A minibinder for a DUF6306 domain-containing protein, mutation by mutation

The surface this binder covers belongs to a DUF6306 domain-containing protein from Alphaproteobacteria. It is mostly helical, with a loop along one edge. Basic side chains are common on it, a few acids sit among them, and apolar patches lie between the charges. The binder is a 92-residue chain of three helices, and its first two helices make most of the contact.

Target sequence: MSKGAFSVTPSDDRTNHSEPGLSAQNELIDDLNILLEAERAGTRVAISSAKDTASADLKKFLASLKHDEAHWCDMLTRNIEKVNGTPSLRCGDFYDKAMAIDDILERLDFLNRGQAWVVRKLDDLIARVENTELRSDLQLMHDNHRASIAETTRILQAAK
Starting binder sequence: DESARVARRAYRALRELREFIIALADDDDDDDDDDDDDDDDIRYQMRRARARLREFIAAIARIIAEDPSVAPPFAPVRELAERLLRALDRYL

Folding the sequences together gives this model.
């Protein structure tokens, strides 16, 4: 289930008149921008959620997550620019949806489902990307997100 | 009508960017224990936002130059973009 991708259509950009020749590259740019928007939203959720808890352990985990998400924003931005794309200005609706959940553990579960969506998107993208440097970057992002999902799951299970 | 819709969407995008930048800047003040790596990523995002804002302001100016009647709905958009650009210049 993709919550960040369903929240907002990319209405700032009118690309229906784009001619072929670089159709695969336009799809790549779109995919990288969807991921960038999702990562920005995740960064904001991590920062805000750290302020909503008194748990030092949870604050430390959320700070680590924020650091990682900002790093992936950098990687995505650089790669969008390398293929002459324009990085999105947006964060999407995921932040508002996540922050509407008052219980911190329920919010983490919601965030975890969003991160699972990112992993599935990365799986699909990695299978289609020919550029070796970009594929390696996406694989690192994928592996990092899987590790974060596992740690979030462990935290949620321990809180039962 | 159409220009007003475009201007409103642009304003919303700038507000989202502003909130992202504020969140990064506020968190940087609170988290002082590992300075170089976090600061590099944050500063990079700020520099790219600044570059994108400059392009965005130029694009608005071109739209208005081609049809000055659309200037009123874009005035708040330009104002926010320029204010955010100045804030980024001070941060960086």
């Amino acid at each position: 289930m993709s919550k960040g991708a369903f929240s907002v259509t990319p209405s700032d950009d009118r690309t229906n008149h784009s001619e072929p020749g670089l159709s695969a590259q336009n799809e790549l740019i779109d995919d990288l921008n969807i991921l960038l928007e999702a990562e920005r939203a995740g960064t904001r959720v991590a920062i805000s959620s750290a302020k909503d808890t008194a748990s030092a352990d949870l604050k430390k985990f959320l700070a680590s997550l924020k650091h990682d998400e900002a790093h992936w924003c950098d990687m995505l931005t650089r790669n969008i620019e390398k293929v002459n794309g324009t990085p999105s200005l947006r964060c999407g609706d995921f932040y508002d949806k996540a922050m509407a959940i008052d219980d911190i553990l329920e919010r983490l579960d919601f965030l975890n489902r969003g991160q699972a969506w990112v992993v599935r998107k990365l799986d699909d993208l990695i299978a289609r990307v020919e550029n070796t440097e970009l594929r390696s970057d996406l694989q690192l992002m994928h592996d990092n997100h899987r590790a974060s999902i596992a740690e979030t799951t462990r935290i949620l299970q321990a809180a039962k | 009508d159409e220009s007003a819709r475009v201007a409103r969407r642009a304003y919303r995008a700038l507000r989202e960017l502003r909130e992202f930048i504020i969140a990064l800047a506020d968190d940087d003040d609170d988290d002082d224990d590992d300075d170089d790596d976090d600061d590099d990523d944050i500063r990079y995002q700020m520099r790219r936002a600044r570059a994108r804002l400059r392009e965005f302001i130029a694009a608005i100016a071109r739209i208005i130059a081609e049809d000055p009647s659309v200037a009123p709905p874009f005035a708040p958009v330009r104002e926010l973009a320029e204010r955010l650009l100045r804030a980024l210049d001070r941060y960086l």

On the target, the helical part of the site includes Arg40, Thr43, Arg44, Lys66, His67, Ala70, His71, Cys73, Asp74 and Glu81. The loop part includes Thr86, Pro87, Leu89, Arg90, Cys91 and Gly92. In the starting design, the binder's helix 1 reaches Arg90 through Glu16 and Arg44 through Phe20, while its helix 2 runs past His67 and Asp74 to Leu89.

The structures are predictions, and each change in binding is a computer model's judgement of a predicted interface, not a laboratory measurement. Whether any of these designs binds in reality is unknown. Each design below mutates the current lead, the best design up to that point.

Design 1. The mutations are glutamate in place of Arg9 and valine in place of Leu88. The modelled interaction gets stronger, and this design becomes the current lead. Arg9, in helix 1, has no steady target contact, and Glu9 only grazes the target's Val8. Position 88, in helix 3, touches nothing before or after. Elsewhere, the binder's Glu16 now packs against Cys91 and its Glu19 against Arg44. These small changes do not explain the gain, and neither mutation can be credited alone.

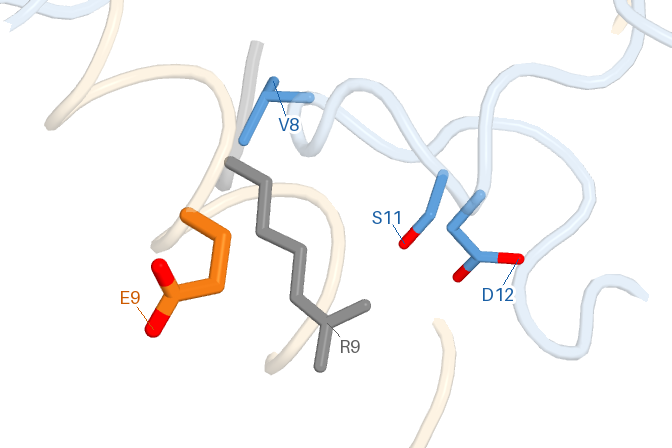
Glutamate (orange) in place of the binder's Arg9 (gray), near the target's Val8, Ser11 and Asp12 (blue). In every panel, a dashed line is a polar contact in that particular model; the text counts only contacts that most of the models share.

Design 2. With valine in place of Ala13, asparagine in place of Asp27 and glutamine in place of Phe74, the modelled interaction gets much weaker, so the lead stays. In the lead, Ala13 packs on the target's Leu89 and Arg90, Asp27 forms a salt bridge with Lys66, and Phe74 in helix 3 rests on Phe6. The new complex is not predicted reliably enough to read contacts. One likely factor is that neutral asparagine cannot keep the salt bridge, but the three mutations are not separated.

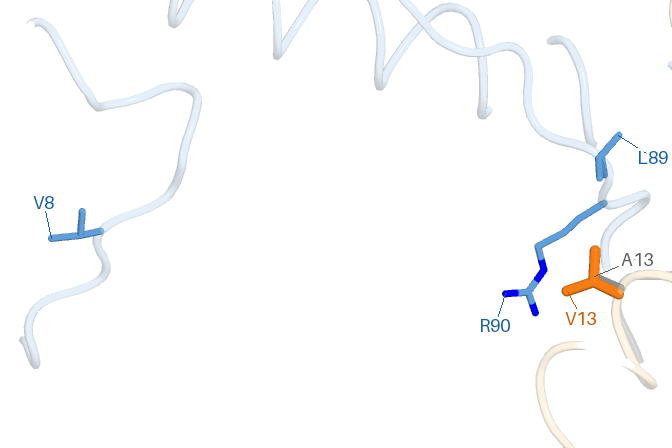
Valine in place of the binder's Ala13, near the target's Val8, Leu89 and Arg90.

Design 3. Phenylalanine in place of Glu16 makes the modelled interaction much weaker, and the lead is kept. Glu16, in helix 1, forms a salt bridge with the target's Arg90, and its side chain hydrogen-bonds to the backbone of Cys91 and Gly92. Phenylalanine has no charge and no polar group to replace these, which probably accounts for the loss. No dependable arrangement is predicted for the mutant.

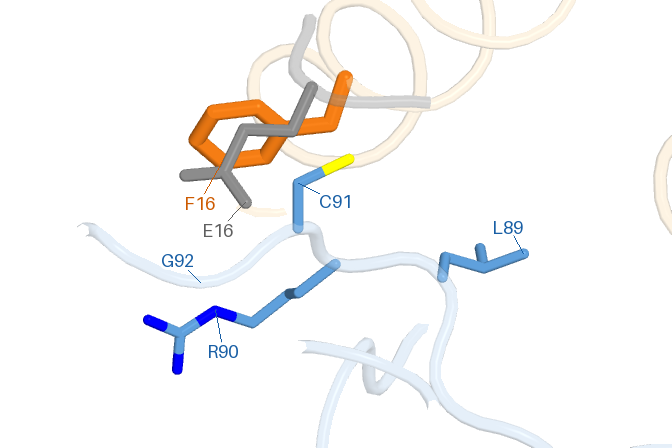
Phenylalanine in place of the binder's Glu16, near the target's Leu89, Arg90, Cys91 and Gly92.

Design 4. Leucine in place of Asp41 makes the modelled interaction stronger, and this design is the new lead. In helix 2, Asp41 packs on the target's His71 and Asp74, with its negative charge close to that of Asp74. Leu41 packs on His67, Ala70 and His71 instead. An apolar side chain probably suits this patch better than an acid does.

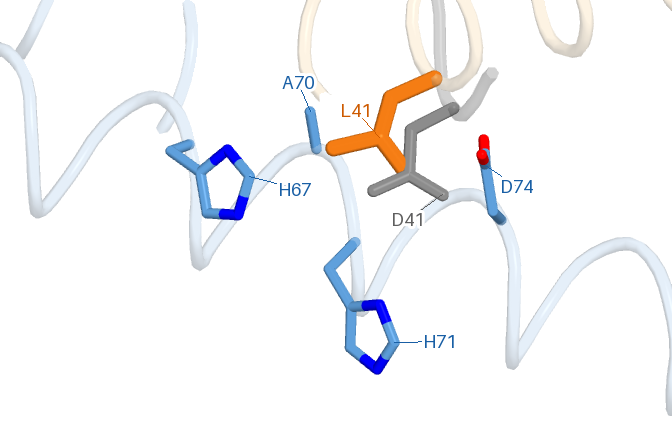
Leucine in place of the binder's Asp41, near the target's His67, Ala70, His71 and Asp74.

Design 5. Three mutations come together: aspartate in place of Phe20, tyrosine in place of Asp35 and tryptophan in place of Ile42. The modelled interaction gets much weaker, and the lead does not change. Phe20 packs on the target's Arg40, Thr43, Arg44 and Cys91. Asp35, in the loop between helices, has no steady contact, and Ile42 just reaches Lys66. The mutant's pose is too uncertain to interpret. Losing the large aromatic ring at position 20 may matter, though the other two changes could contribute.

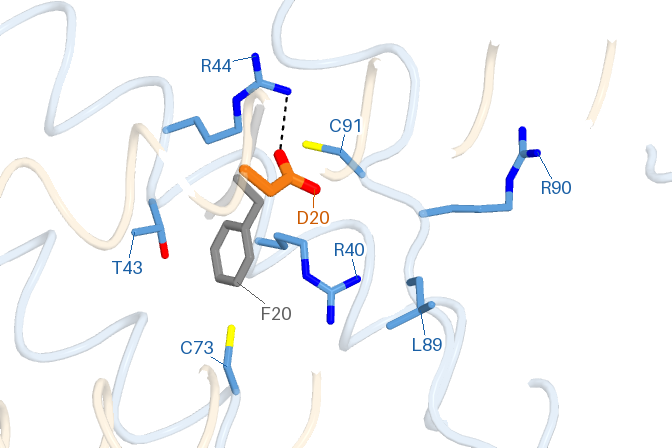
Aspartate in place of the binder's Phe20, near the target's Arg40, Thr43, Arg44 and Cys91.

Design 6. Here alanine replaces Leu17, aspartate replaces Glu19 and glutamate replaces Asp38. The modelled interaction gets stronger, and the design is carried forward as the lead. Ala17 still packs on the target's Leu89. Asp19 still packs on Arg44 and now also forms a salt bridge with it. Glu38 keeps its salt bridge with Lys66 and its packing on His67, but loses a hydrogen bond to His67, which the binder's Asp37 now makes. The pose shifts, and Ala13 and Phe56 both lose contact with Leu89. The new salt bridge may help, but the credit belongs to the set.

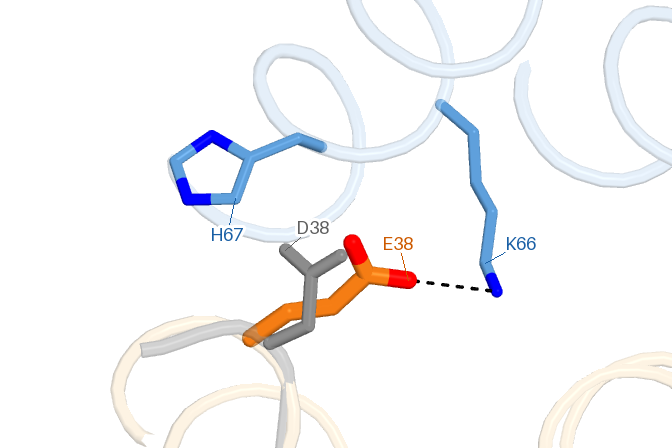
Glutamate in place of the binder's Asp38, near the target's Lys66 and His67.

Design 7. Leucine in place of Ala10 leaves the modelled interaction essentially unchanged, so the lead stands. Neither side chain makes a steady contact with the target from this helix 1 position, which fits the flat result.

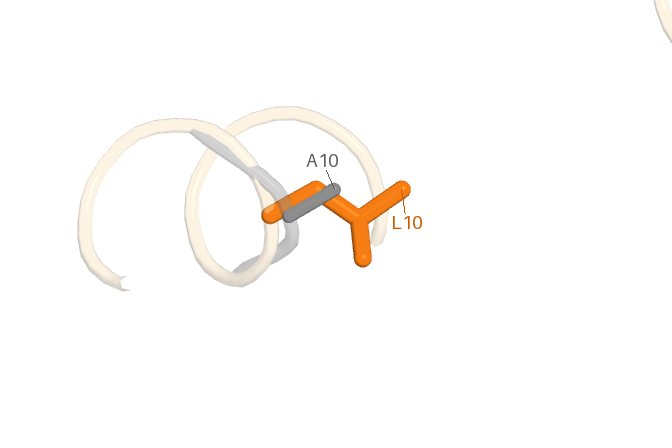
Leucine in place of the binder's Ala10, with no target residue close enough to be drawn.

Design 8. Lysine in place of Leu24, glutamine in place of Asp27 and methionine in place of Gln45 give a much weaker modelled interaction, and the lead remains. Leu24 lightly touches the target's Thr43 and Ile47, Asp27 pairs with Lys66, and Gln45 hydrogen-bonds to Asp74, Thr77 and the backbone of Cys73. The mutant's contacts cannot be read with confidence. Glutamine has no charge to offer Lys66, a plausible part of the loss, but the mutations are not tested apart.

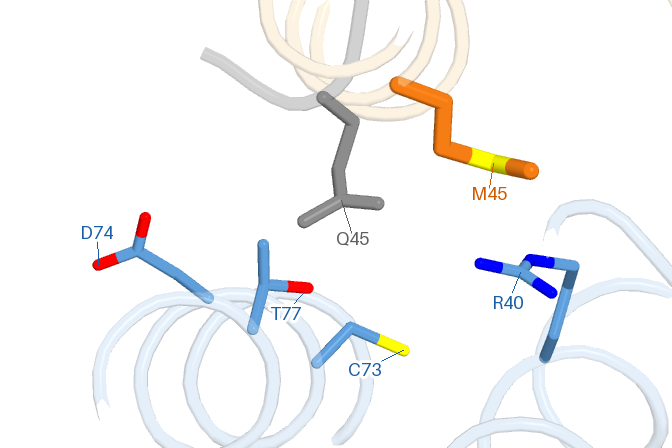
Methionine in place of the binder's Gln45, near the target's Arg40, Cys73, Asp74 and Thr77.

Design 9. Phenylalanine goes in place of both Leu14 and Tyr44. The modelled interaction gets much weaker, and the lead is retained. Leu14 lies at the edge of contact with the target's Leu89, while Tyr44 packs on Asp74, Thr77 and Arg78. Without a trustworthy pose for the mutant, the contacts do not say which change does the harm.

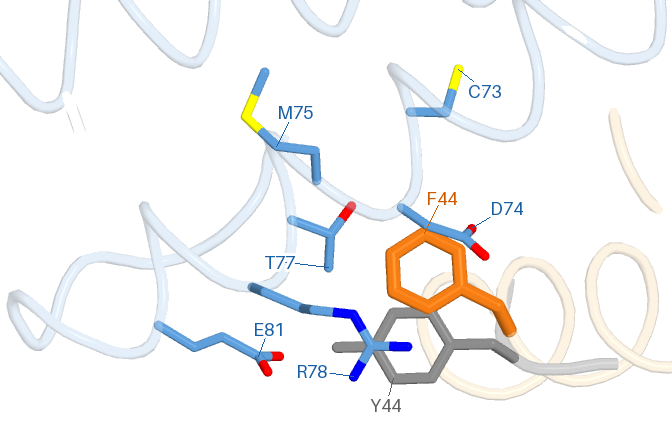
Phenylalanine in place of the binder's Tyr44, laid onto the earlier design's pose, near the target's Asp74, Thr77 and Arg78.

Design 10. With lysine in place of Leu41, the modelled interaction gets much weaker, and the lead holds. Leu41 packs on the target's His67, Ala70, His71 and Asp74, whereas Lys41 keeps only His71. The pose shifts, and the hydrogen bond from the binder's Asp37 to His67 disappears. A charged chain is probably a poor substitute for leucine's apolar packing, even with the acidic Asp74 nearby.

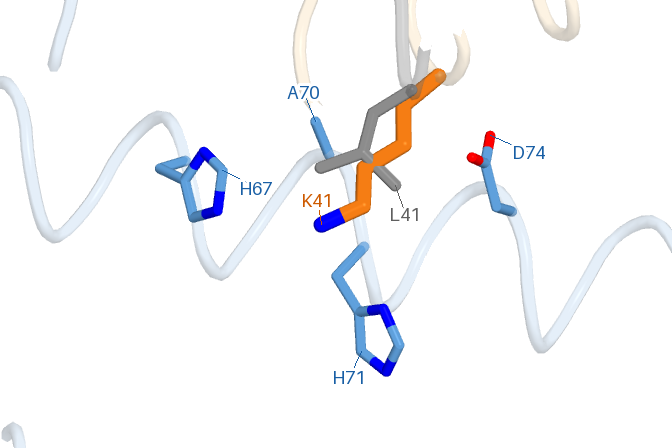
Lysine in place of the binder's Leu41, near the target's His67, Ala70, His71 and Asp74.

Design 11. Alanine in place of Leu14 and histidine in place of Asp37 make the modelled interaction much weaker, leaving the lead as it was. Leu14 has only slight contact with the target's Leu89, and Asp37 hydrogen-bonds to His67. No firm pose is available for the mutant, so the cause stays open between the two.

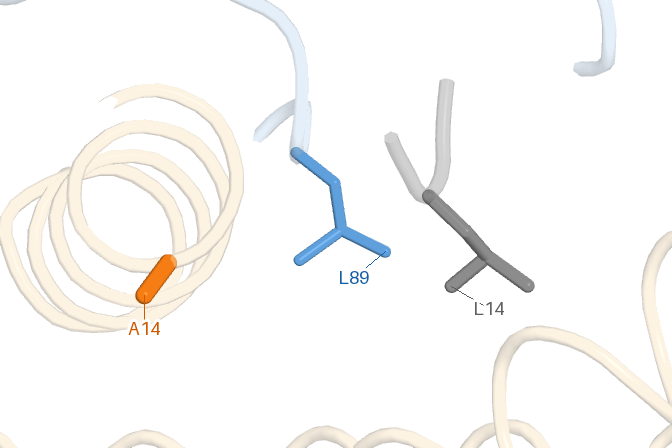
Alanine in place of the binder's Leu14, laid onto the earlier design's pose, near the target's Leu89.

Design 12. The mutations are glutamate in place of Ala13, methionine in place of Glu16 and tryptophan in place of Arg52. The modelled interaction gets much weaker, and the lead is unchanged. Glu13 gains a salt bridge with the target's Arg90, but Met16 only packs there, without Glu16's salt bridge or its hydrogen bonds to the backbone of Cys91 and Gly92. Trp52 packs on Leu89 alone, losing Thr86, Pro87 and a hydrogen bond to the backbone of Pro87. The pose shifts too. The lost polar contacts probably outweigh the one gained, though no single mutation is isolated.

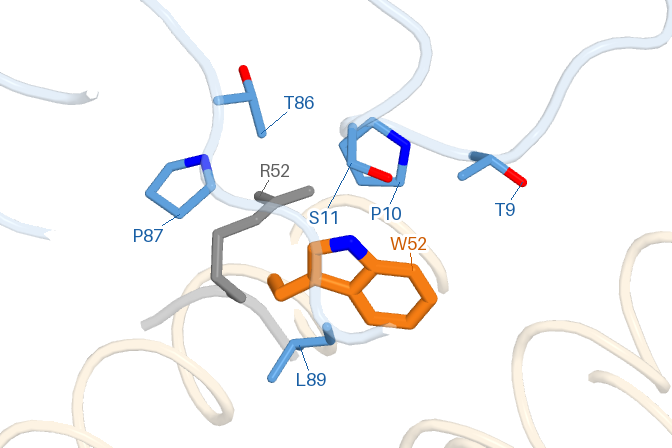
Tryptophan in place of the binder's Arg52, near the target's Thr86, Pro87 and Leu89.

Design 13. Tyrosine in place of Phe20, glycine in place of Leu41 and serine in place of Arg52 together make the modelled interaction much weaker, and the lead stays put. Tyr20 keeps all of Phe20's packing, on the target's Arg40, Thr43, Arg44 and Cys91. Gly41 merely brushes Ala70, and Ser52 merely brushes Leu89. In the shifted pose, the binder's Glu38 also loses Lys66 and His67. The two shortened side chains are the likelier source of the loss, but tyrosine is not cleared.

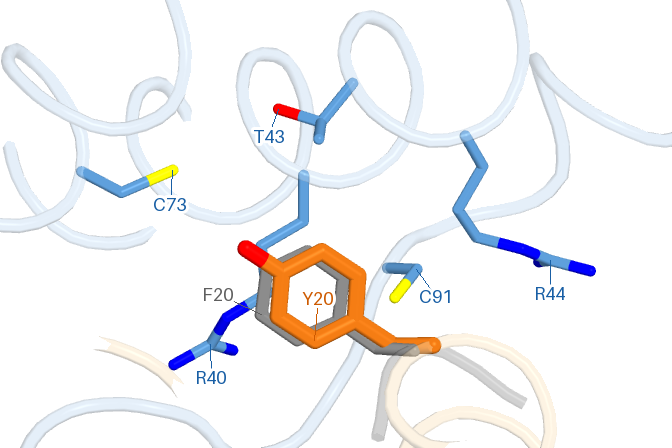
Tyrosine in place of the binder's Phe20, near the target's Arg40, Thr43, Arg44 and Cys91.

Design 14. Alanine in place of Phe20 makes the modelled interaction much weaker, so the lead is not replaced. Phe20 packs on the target's Arg40, Thr43, Arg44 and Cys91. Alanine is probably too small to fill that space, although the mutant's own pose is not reliable.

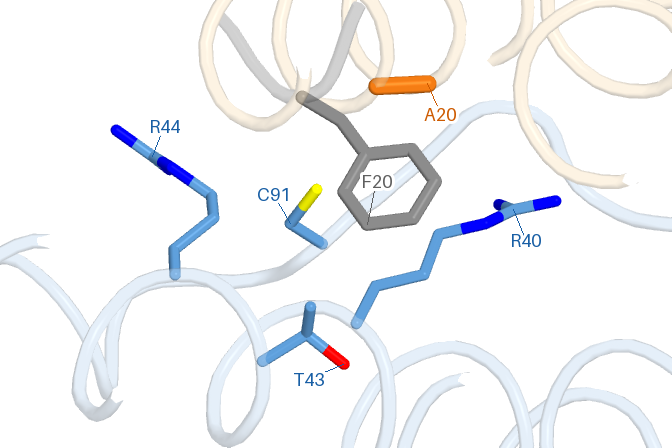
Alanine in place of the binder's Phe20, laid onto the earlier design's pose, near the target's Arg40, Thr43, Arg44 and Cys91.

Design 15. Glutamine replaces Asp19, tyrosine replaces Glu38 and lysine replaces Leu41. The modelled interaction gets much weaker, and the lead is kept. All three positions lose steady contact with the target: Asp19 its salt bridge with Arg44, Glu38 its salt bridge with Lys66, and Leu41 its apolar packing. The pose shifts as well. Removing two acids that face basic residues probably hurts, but lysine at 41 already does so alone.

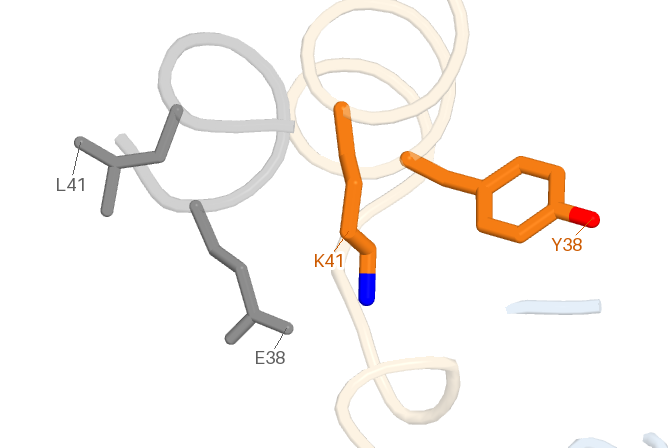
Lysine in place of the binder's Leu41 and tyrosine in place of its Glu38, with the old binder laid onto the new pose and no target residue close enough to be drawn.

Design 16. Tyrosine in place of Leu14 and leucine in place of Asp19 make the modelled interaction much weaker, and the lead persists. Asp19 forms a salt bridge with the target's Arg44, which leucine cannot, while Leu14 scarcely meets Leu89. The lost charge is a reasonable suspect, but the mutant has no dependable pose and the two changes are not separated.

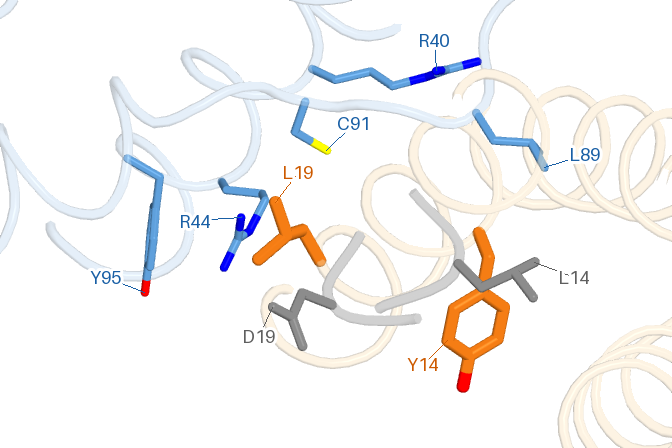
Leucine in place of the binder's Asp19 and tyrosine in place of its Leu14, laid onto the earlier design's pose, near the target's Arg44 and Leu89.

Design 17. Lysine in place of Asp39, arginine in place of Tyr44 and leucine in place of Gln45 make the modelled interaction stronger, and this design takes over as the lead. Position 39 has no steady contact either way. The binder's Arg44 gives up Thr77 and Arg78 but forms a salt bridge with the target's Asp74. Leu45 trades Gln45's hydrogen bonds for packing on Ala70, Cys73 and Asp74. The binder's Arg48 also gains a salt bridge with Asp74. Opposite charges meeting at Asp74 probably help, but the gain belongs to the three mutations together.

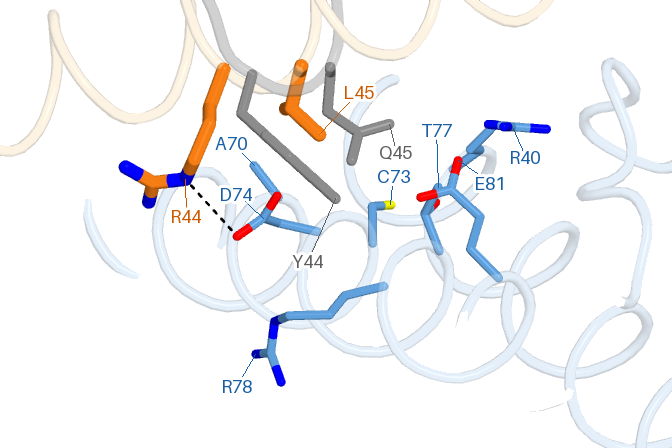
Leucine in place of the binder's Gln45 and arginine in place of its Tyr44, near the target's Ala70, Cys73, Asp74 and Thr77.

Design 17 is the best of the series, with a modelled interaction far stronger than that of the starting design.

Final binder sequence: DESARVAREAYRALREARDFIIALADDDDDDDDDDDDEKDLIRRLMRRARARLREFIAAIARIIAEDPSVAPPFAPVRELAERLLRAVDRYL

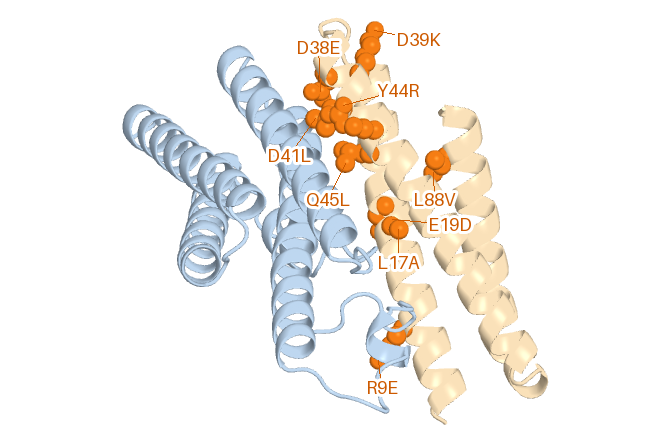
The whole final complex, with the target in pale blue, the binder in pale orange and the side chains that differ from the start as orange spheres.

What this target wants from a binder, as far as the predictions go, is acids facing its basic residues and apolar bulk between them. The clearest evidence comes from mutations made alone. Position 16 favors glutamate, which answers Arg90 and the neighboring backbone; phenylalanine loses badly. Position 20 favors a large aromatic side chain against Arg40, Thr43, Arg44 and Cys91; alanine fails, and tyrosine is untested on its own. Position 41 favors leucine over both aspartate and lysine, and glycine does poorly in company.

Other lessons are less certain because mutations came together. The predictions favor acids at positions 19, 27 and 38, facing Arg44, Lys66 and, for 38, His67 as well; every neutral replacement tried there sits in a much weaker design. Arginine at 52 looks worth keeping for Thr86, Pro87 and Leu89. Arginine at 44 and leucine at 45 do well together near Asp74, but methionine at 45 appears in a losing set, so apolar character alone is no guarantee there. Leu14 is best left alone, since all three sets that change it fail, for reasons its slight contact does not explain. The main things to avoid are neutralizing the acids that face basic residues, shrinking Phe20, and putting charge at position 41.